# Reshaping an antibody against the thioesterase THEM4

The starting design is an antibody Fv that sits across several strands and neighboring loops of acyl-coenzyme A thioesterase THEM4, from an Omnitrophica bacterium. All structures and binding effects here are computed rather than measured, so they may be mistaken.

Target sequence: MKKLELKDDGFCFVCGKKNRFGLKIDFTLEKPDKISCEFTPQKQHQGYANIVHGGIIGLILDEAMVQLLWKQGKLAVTADFQMRLREAAYTGEKLNFCARITKRKKRLIHTEATCCNMRGGIIAHAQAKCVLV

Starting design: VH: EVQLQQSGAELVKPGASVKLSCTASGFTVYDYFIHWVKQRPEQGLEWIGRIYSRFEIIKYDPKFQGKATITADTSSNTAYLQLSSLTSEDTAVYYCARESPLDYWGQGTTLTVSS VL: DIVLTQSQKFMSTSVGDRVSVTCKASQNVGKNLAWYQQKPGQSPKALIYSATRRSSGVPDRFTGSGSGTDFTLTISNVQSEDLAEYFCQQSYSYTPTFGGGTKLEIK

Predicted structure:
């Protein structure tokens, strides 16, 4: 069976520098197994008025976990992604995202990520299972 | 049923250190930010810092860098505030609180620094 | 640091009145402002977050308004149990700060 070929062409919606409509988020590797970023959602990222669309939160959480693996030279696909939204996020408020590797079992890598606001409120928590290609 | 129970009052001498505790019930400290706040009658409320131990996220107000150390122990479900090199300026009530807005507060611990 | 000024340190009112507590930020904090109530001998209690949103279990006679630099906590139909000190707090910066407090007394 053919293996999946994974390439970065700069058009990722979250981190791609060539995507004019993307978020262009920069991720900082804090430790070999921990990554972070900041993002301040604007009007165009809302769902209901002044409330950040939960899907935007999910996109950044997923990307944080993928970026963590990518920066370690690991090519992986997300096999399972679960997110719990705990509090609303509001447009114009800076958000902090963090992701870490929790476990590796052969080709399966477990990751988790969180989003919090500047007040220390936990907006969301996500978990993923990623499979090395 | 969420509660934060703080340790009892402390009377300590200048130059000493003290470690205040904040034990949670109804939730795990591992999964929330726990904040520490200082209150003096004429100075009001001062935010010291917070910890989210699952992701090892710890933040301090610069005024408390080197003075305060915030830790948490998941097995005892307890957050700690250690204050070093105590002076009379550290005499205050210290609160722990969960999340933003700070919606659950402990009862406070009175610290008196007296020579 | 972002300074929050509550210009009235003391206010007097009567049961049934409407009272407004003000808070002015030294810079634009958007909607990143909360209000806390502290009754005598008690810990602070969260009332309002994000400038206008009531915390769980807070009576609807407490309302928050404003954005940017000027914020107001309004208590309508004041009750005797509203005797407390009221603090604003900003969370726009990484180092939250509190206002100096406003003590509300009931005549």
């Amino acid at each position: 069976m053919k293996k999946l070929e994974l390439k970065d062409d700069g058009f990722c919606f979250v981190c791609g520098k060539k995507n004019r409509f993307g978020l262009k988020i920069d991720f900082t590797l804090e430790k070999p197994d921990k990554i972070s970023c900041e993002f301040t959602p604007q009007k165009q990222h809302q769902g209901y008025a002044n409330i950040v669309h939960g899907g935007i939160i999910g996109l950044i959480l997923d990307e944080a976990m993928v970026q963590l693996l990518w920066k370690q030279g690991k090519l992986a696909v997300t096999a399972d992604f679960q997110m719990r939204l705990r509090e609303a996020a509001y447009t114009g408020e800076k958000l902090n995202f963090c992701a870490r590797i929790t476990k590796r079992k052969k080709r399966l890598i477990h990751t988790e990520a969180t989003c919090c606001n500047m007040r220390g409120g936990i907006i969301a928590h996500a978990q993923a299972k990623c499979v090395l290609v | 049923e969420v509660q934060l129970q703080q340790s009892g009052a402390e009377l300590v001498k200048p130059g000493a250190s003290v470690k205040l505790s904040c034990t949670a019930s109804g939730f795990t400290v591992y999964d929330y930010f726990i904040h520490w706040v200082k209150q003096r009658p004429e100075q009001g409320l001062e935010w010291i810092g917070r910890i989210y131990s699952r992701f090892e996220i710890i933040k301090y107000d610069p005024k408390f860098q080197g003075k305060a150390t915030i830790t948490a122990d998941t097995s005892s479900n307890t957050a700690y505030l250690q204050l070093s090199s105590l002076t009379s300026e550290d005499t205050a009530v210290y609160y722990c609180a969960r999340e933003s807005p700070l919606d659950y507060w402990g009862q406070g611990t009175t610290l008196t620094v007296s020579s | 640091d972002i300074v929050l000024t509550q210009s009235q340190k003391f206010m007097s009112t009567s049961v049934g009145d409407r009272v407004s507590v003000t808070c002015k930020a030294s810079q634009n904090v958007g909607k990143n402002l909360a209000w806390y109530q502290q009754k005598p001998g008690q810990s602070p209690k969260a009332l309002i977050y994000s400038a206008t949103r009531r915390s769980s279990g807070v009576p609807d006679r407490f309302t928050g308004s404003g954005s940017g630099t000027d914020f107001t906590l309004t208590i309508s139909n004041v009750q005797s149990e509203d005797l407390a000190e009221y603090f604003c707090q900003q969370s726009y910066s990484y180092t939250p700060t509190f206002g100096g407090g406003t003590k509300l007394e009931i005549k």

Residues are numbered sequentially along each chain, not by an antibody scheme. Heavy-chain Phe33, Tyr52 and Phe55 lie against a target surface that includes Cys98, Thr114, Cys116 and Ile122. The light chain reaches toward the target's Met118 and Arg119. Each round makes replacements in the template, the best design so far.

## 1. What comes of heavy-chain tyrosine 52 to arginine with light-chain tyrosine 49 to leucine?

Predicted binding is far weaker, and the template stays. Heavy-chain Tyr52 hydrogen-bonds to target Thr114 and rests against Ile122, while light-chain Tyr49 only grazes the target. The variant cannot be placed reliably, so blaming the lost Tyr52 contacts is only a guess.

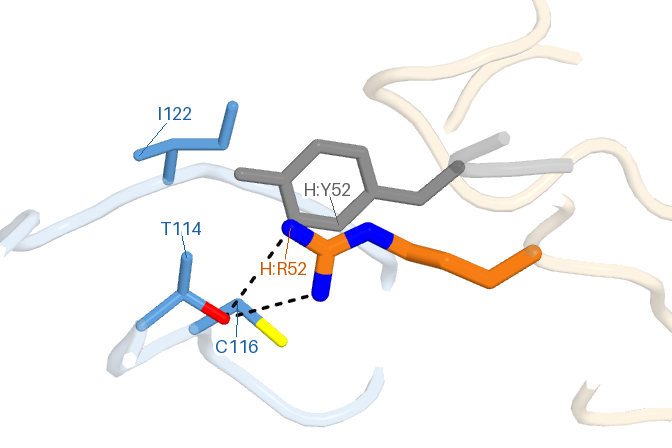
Heavy-chain tyrosine 52 (gray) to arginine (orange), with target Thr114, Cys116 and Ile122 in blue. Only one of the repeated predictions is pictured each time, with dashes for its possible hydrogen bonds; only those that persist from model to model count as bonds in the text.

## 2. What about light-chain asparagine 32 to tyrosine and threonine 52 to serine?

Predicted binding is stronger, and this becomes the template. Light-chain Asn32 skims target Glu93, whereas the tyrosine lies against target Arg119, though heavy-chain Tyr32 loses its hydrogen bond to target Arg86. Light-chain position 52 makes no lasting contact either way, so the ring is the likelier contributor, but it is not tested alone.

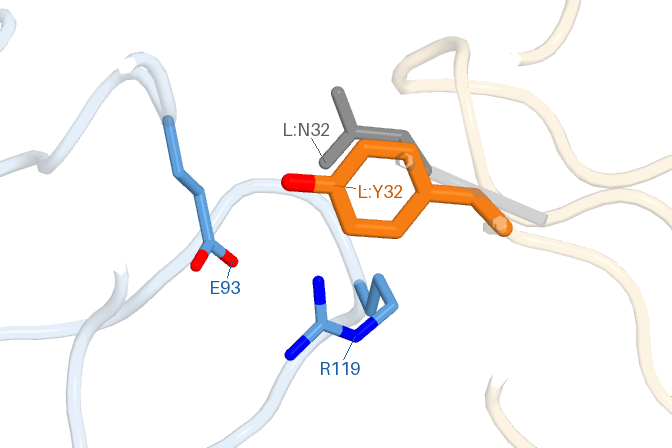
Light-chain asparagine 32 to tyrosine, with target Glu93 and Arg119.

## 3. How do heavy-chain glutamate 56 to aspartate and light-chain tyrosine 92 to glycine fare?

The pair strengthens predicted binding, and both are kept. The shorter acid retains the salt bridge to target Lys31, though this model lacks the backbone hydrogen bond to Lys34. Light-chain position 92 only brushes target Met118 before and after. These contacts do not explain the gain.

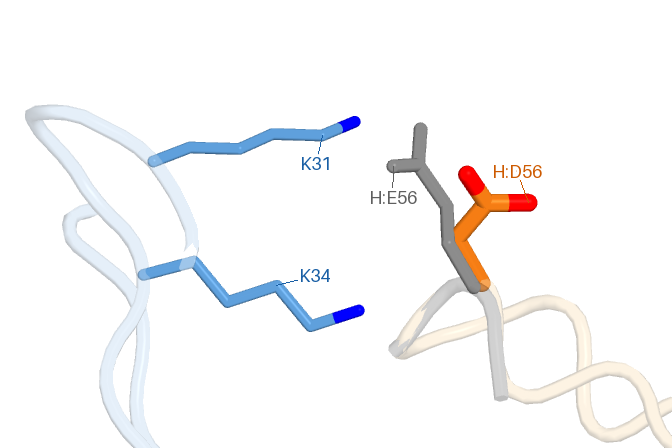
Heavy-chain glutamate 56 to aspartate, with target Lys31 and Lys34.

## 4. What does light-chain tyrosine 94 to tryptophan do?

It makes predicted binding stronger and joins the template. The tyrosine touches target Lys94 and Met118; tryptophan keeps both and adds Glu38, Leu95, Asn96 and Asn117. Its broader ring probably covers this junction of strand and loop more fully. Meanwhile, target Arg119 trades its contact with light-chain Tyr32 for a hydrogen bond to heavy-chain Ser100.

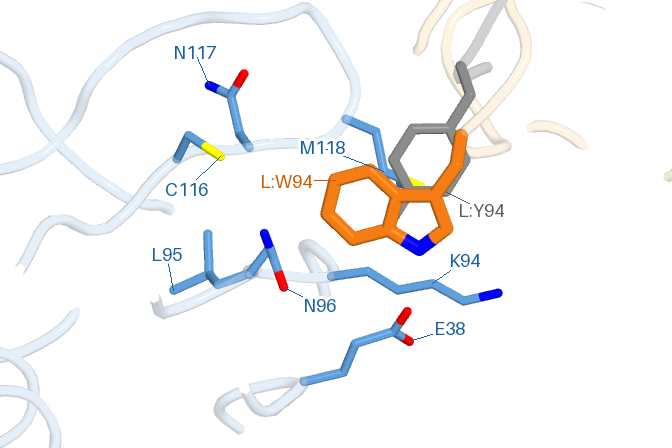
Light-chain tyrosine 94 to tryptophan, with target residues including Glu38, Lys94, Asn96 and Met118.

## 5. What follows from heavy-chain tyrosine 32 to glutamate with light-chain threonine 95 to lysine?

Much weaker predicted binding follows, so neither is kept. The glutamate swaps ring packing against target Arg86 for a salt bridge, while light-chain position 95 stays out of steady contact. Heavy-chain Ser100 loses its hydrogen bond to target Arg119. A new charge pair may not repay such losses, though the lysine could also be responsible.

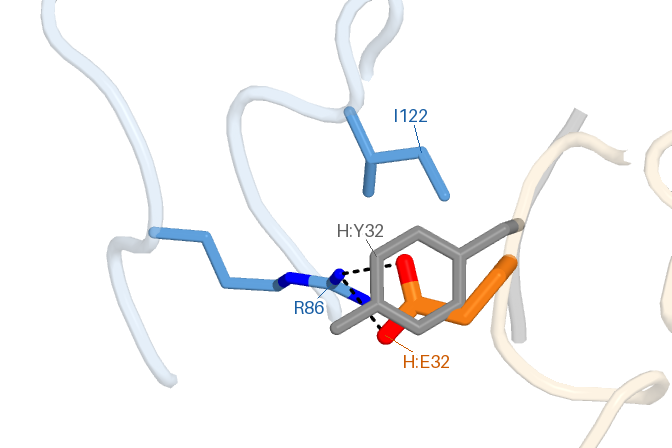
Heavy-chain tyrosine 32 to glutamate, with target Arg86 and Ile122.

## 6. What about heavy-chain aspartate 31 to tyrosine and arginine 50 to aspartate?

The template stands, as predicted binding is far weaker. Heavy-chain Asp31 has a backbone hydrogen bond with target Arg86, and heavy-chain Arg50 bonds to the backbone of target Met118. A short acid probably cannot replace arginine as a donor, but there is no trustworthy model of this variant to check.

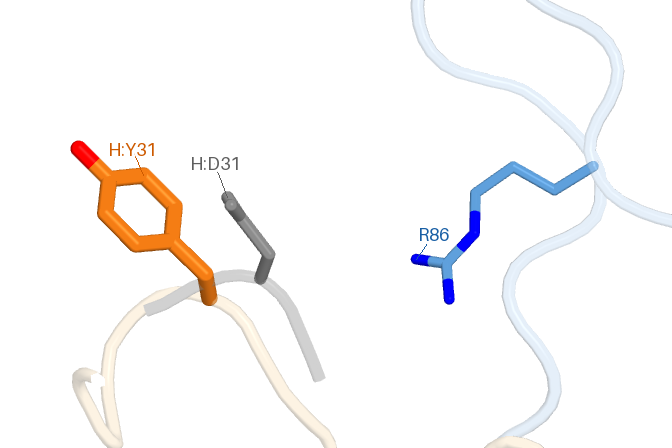
Heavy-chain aspartate 31 to tyrosine, with target Arg86.

## 7. How does heavy-chain isoleucine 57 to tryptophan fare?

Predicted binding weakens, so isoleucine stays. It touches only target Cys98, while tryptophan also reaches Asn96, Phe97, Thr114 and Cys116. However, heavy-chain Asp56 loses its salt bridge to target Lys31, and heavy-chain Phe55 leaves target His125. The extra bulk seems to gain surface at its neighbors' expense.

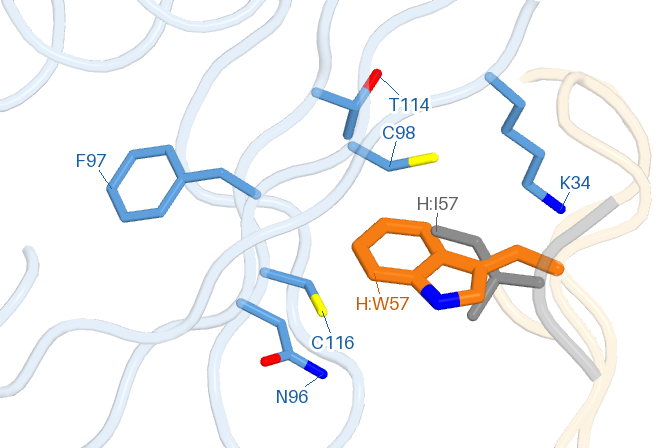
Heavy-chain isoleucine 57 to tryptophan, with target residues including Asn96, Phe97 and Cys98.

## 8. What happens with heavy-chain phenylalanine 55 to tyrosine and light-chain proline 96 to tyrosine?

Binding is predicted to be much weaker, and both are dropped. Heavy-chain Phe55 nestles among target Cys98, Arg100, Glu112, Ala113, Thr114 and His125, while light-chain Pro96 has no stable contact. An added hydroxyl might fit poorly at position 55, but the variant has no dependable placement and either replacement could be at fault.

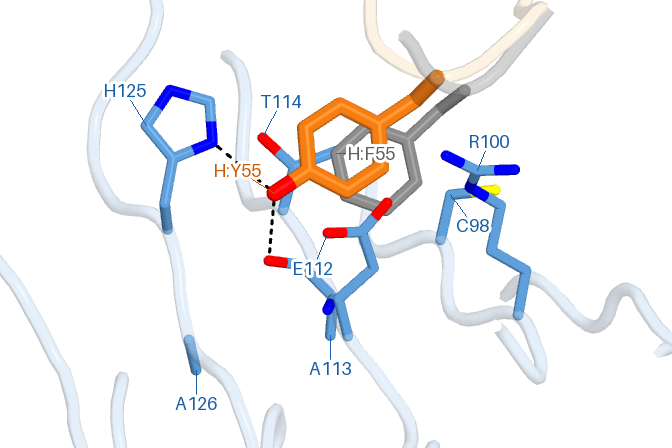
Heavy-chain phenylalanine 55 to tyrosine, with target residues including Cys98, Glu112 and His125.

## 9. What does heavy-chain proline 101 to lysine do?

Predicted binding is about the same, and the template keeps proline. Neither side chain steadily touches the target, which may explain the tolerance, although neighboring heavy-chain Ser100 loses its hydrogen bond to target Arg119.

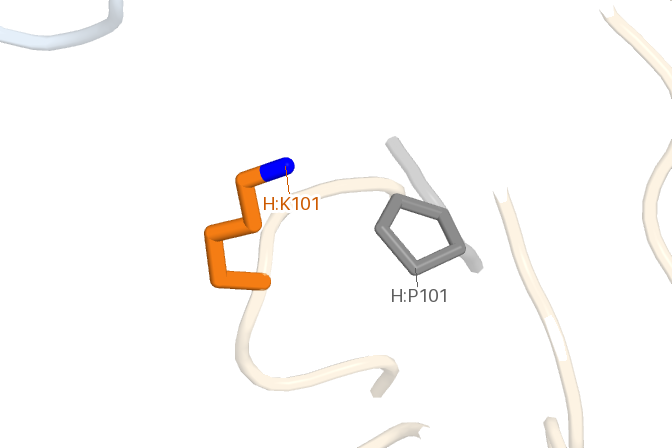
Heavy-chain proline 101 to lysine, with the old binder overlaid on the new pose and no target residue near enough to draw.

## 10. What comes of heavy-chain tyrosine 32 to glutamate with light-chain proline 96 to tyrosine?

Together they give far weaker predicted binding and are set aside. The glutamate again bridges to target Arg86, and the new tyrosine leans on target Arg119 and bonds to its backbone. Yet heavy-chain Tyr52 and Ser100 lose their hydrogen bonds to target Thr114 and Arg119, respectively. The new contacts may displace more useful ones, though neither replacement is isolated.

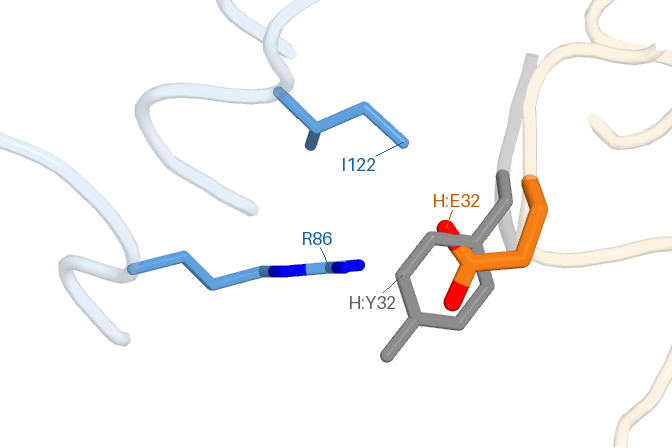
Heavy-chain tyrosine 32 to glutamate, beside target Arg86 and Ile122.

## 11. How do heavy-chain phenylalanine 33 to isoleucine and tyrosine 52 to glutamate fare?

Predicted binding is far weaker, leaving the template unchanged. Both original rings press against target Ile122. Shrinking one and swapping the other for an acid plausibly spoils this largely nonpolar contact, but no reliable structure emerges to show it.

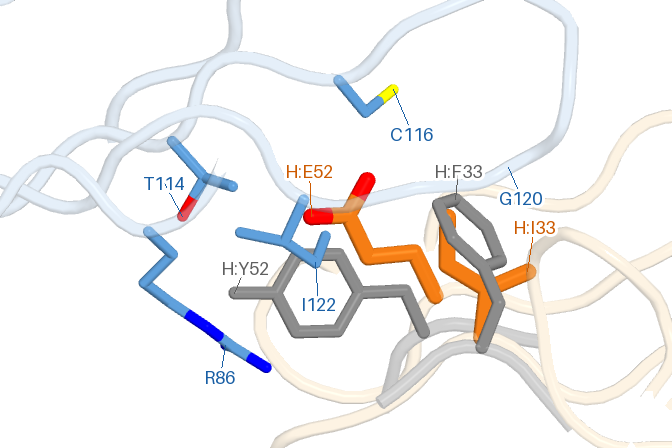
Heavy-chain phenylalanine 33 to isoleucine and tyrosine 52 to glutamate, with target residues including Thr114, Cys116 and Ile122.

## 12. What about heavy-chain phenylalanine 55 to alanine and glutamate 99 to tyrosine?

This pair weakens predicted binding and is not kept. Alanine retains the backbone hydrogen bond to target Lys34 but gives up all the ring's packing. The tyrosine removes a like charge near target Glu87 and touches Arg119, which apparently does not compensate.

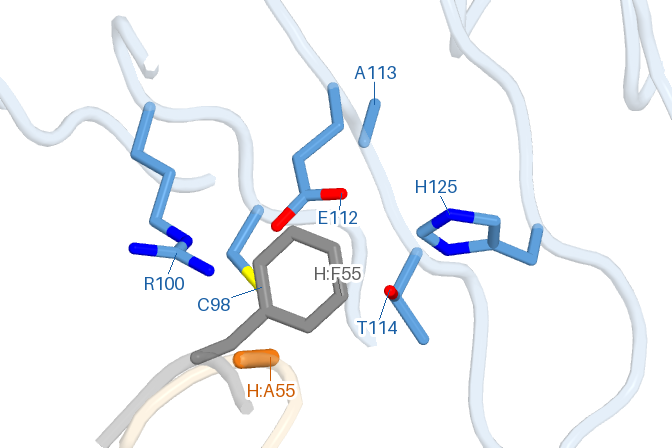
Heavy-chain phenylalanine 55 to alanine, with target residues including Cys98, Arg100 and His125.

## 13. What does heavy-chain phenylalanine 33 to tryptophan do?

It makes predicted binding much weaker, so phenylalanine remains. Tryptophan still covers target Cys116, Gly120 and Ile122 and adds a hydrogen bond to the Gly120 backbone. But heavy-chain Asp31, Tyr52 and Ser100 all lose hydrogen bonds to the target, suggesting that the larger ring shifts the surrounding loops.

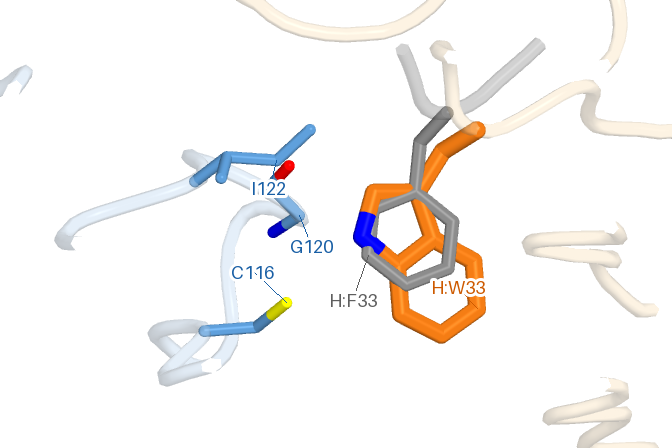
Heavy-chain phenylalanine 33 to tryptophan, with target Cys116, Gly120 and Ile122.

## 14. What happens with heavy-chain serine 100 to threonine and light-chain tyrosine 32 to arginine?

Predicted binding comes out weaker, and neither carries forward. Threonine bonds to target Glu87 where serine holds Arg119. The arginine exchanges the ring's contact with target Glu93 for contacts with Met118 and the Gly92 backbone. Releasing target Arg119 may matter, though losing that hydrogen bond has little effect in round 9.

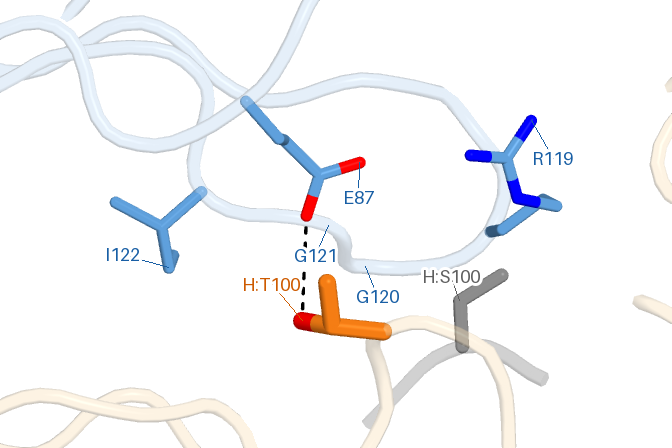
Heavy-chain serine 100 to threonine, with target residues including Glu87 and Arg119.

## 15. How does light-chain proline 96 to serine fare?

Predicted binding is essentially unchanged, as is the template. Neither residue makes a lasting target contact, and new contacts elsewhere with target Met118 and Arg119 bring no clear benefit.

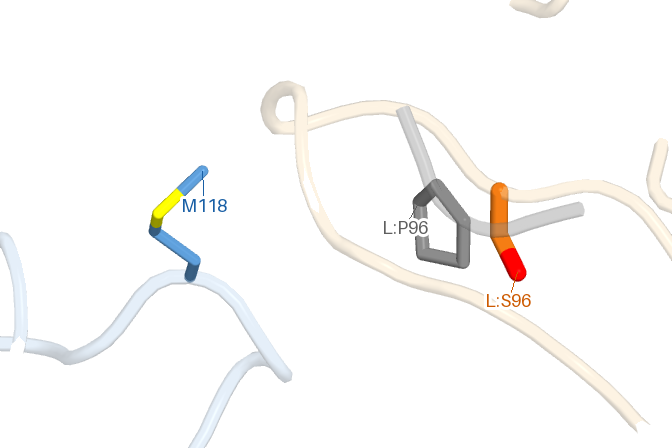
Light-chain proline 96 to serine, with target Met118.

## What this target wants from a binder

The best design comes from round 4, with far stronger predicted binding than the start and a confidently modelled interface. It carries heavy-chain Asp56 and light-chain Tyr32, Ser52, Gly92 and Trp94.

Final design: VH: EVQLQQSGAELVKPGASVKLSCTASGFTVYDYFIHWVKQRPEQGLEWIGRIYSRFDIIKYDPKFQGKATITADTSSNTAYLQLSSLTSEDTAVYYCARESPLDYWGQGTTLTVSS VL: DIVLTQSQKFMSTSVGDRVSVTCKASQNVGKYLAWYQQKPGQSPKALIYSASRRSSGVPDRFTGSGSGTDFTLTISNVQSEDLAEYFCQQSGSWTPTFGGGTKLEIK

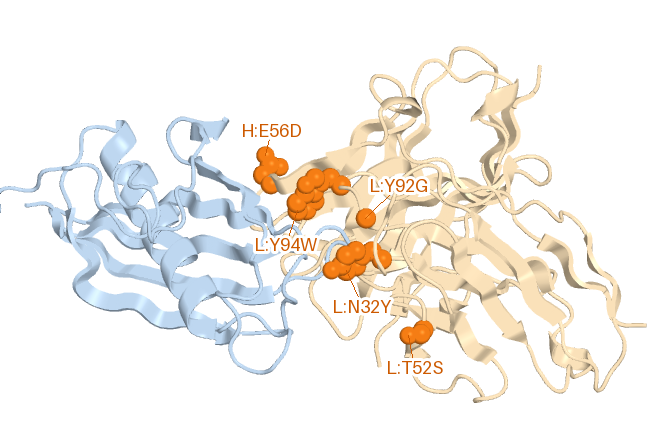
The final complex, with the target pale blue, the binder pale orange and side chains that differ from the start as orange spheres.

The predictions favor keeping heavy-chain Phe33, Tyr52 and Phe55 as an aromatic core, with a compact hydrophobic Ile57 beside them. Around this core, the best model has polar heavy-chain partners: Arg50 for the target's Met118 backbone, Arg54 for its Glu112, Asp56 for its Lys31 and Ser100 for its Arg119. In the light chain, a broad ring at position 94 is the one gain traced to a single replacement, and a ring at 32 may help.

The predictions argue against tryptophan at heavy-chain 33 or 57 and, less certainly because those replacements come in pairs, against charges at heavy-chain 32 or 52 or an acid at 50. Above all, they caution against adding a contact at the cost of those that the heavy-chain core and its neighbors already make.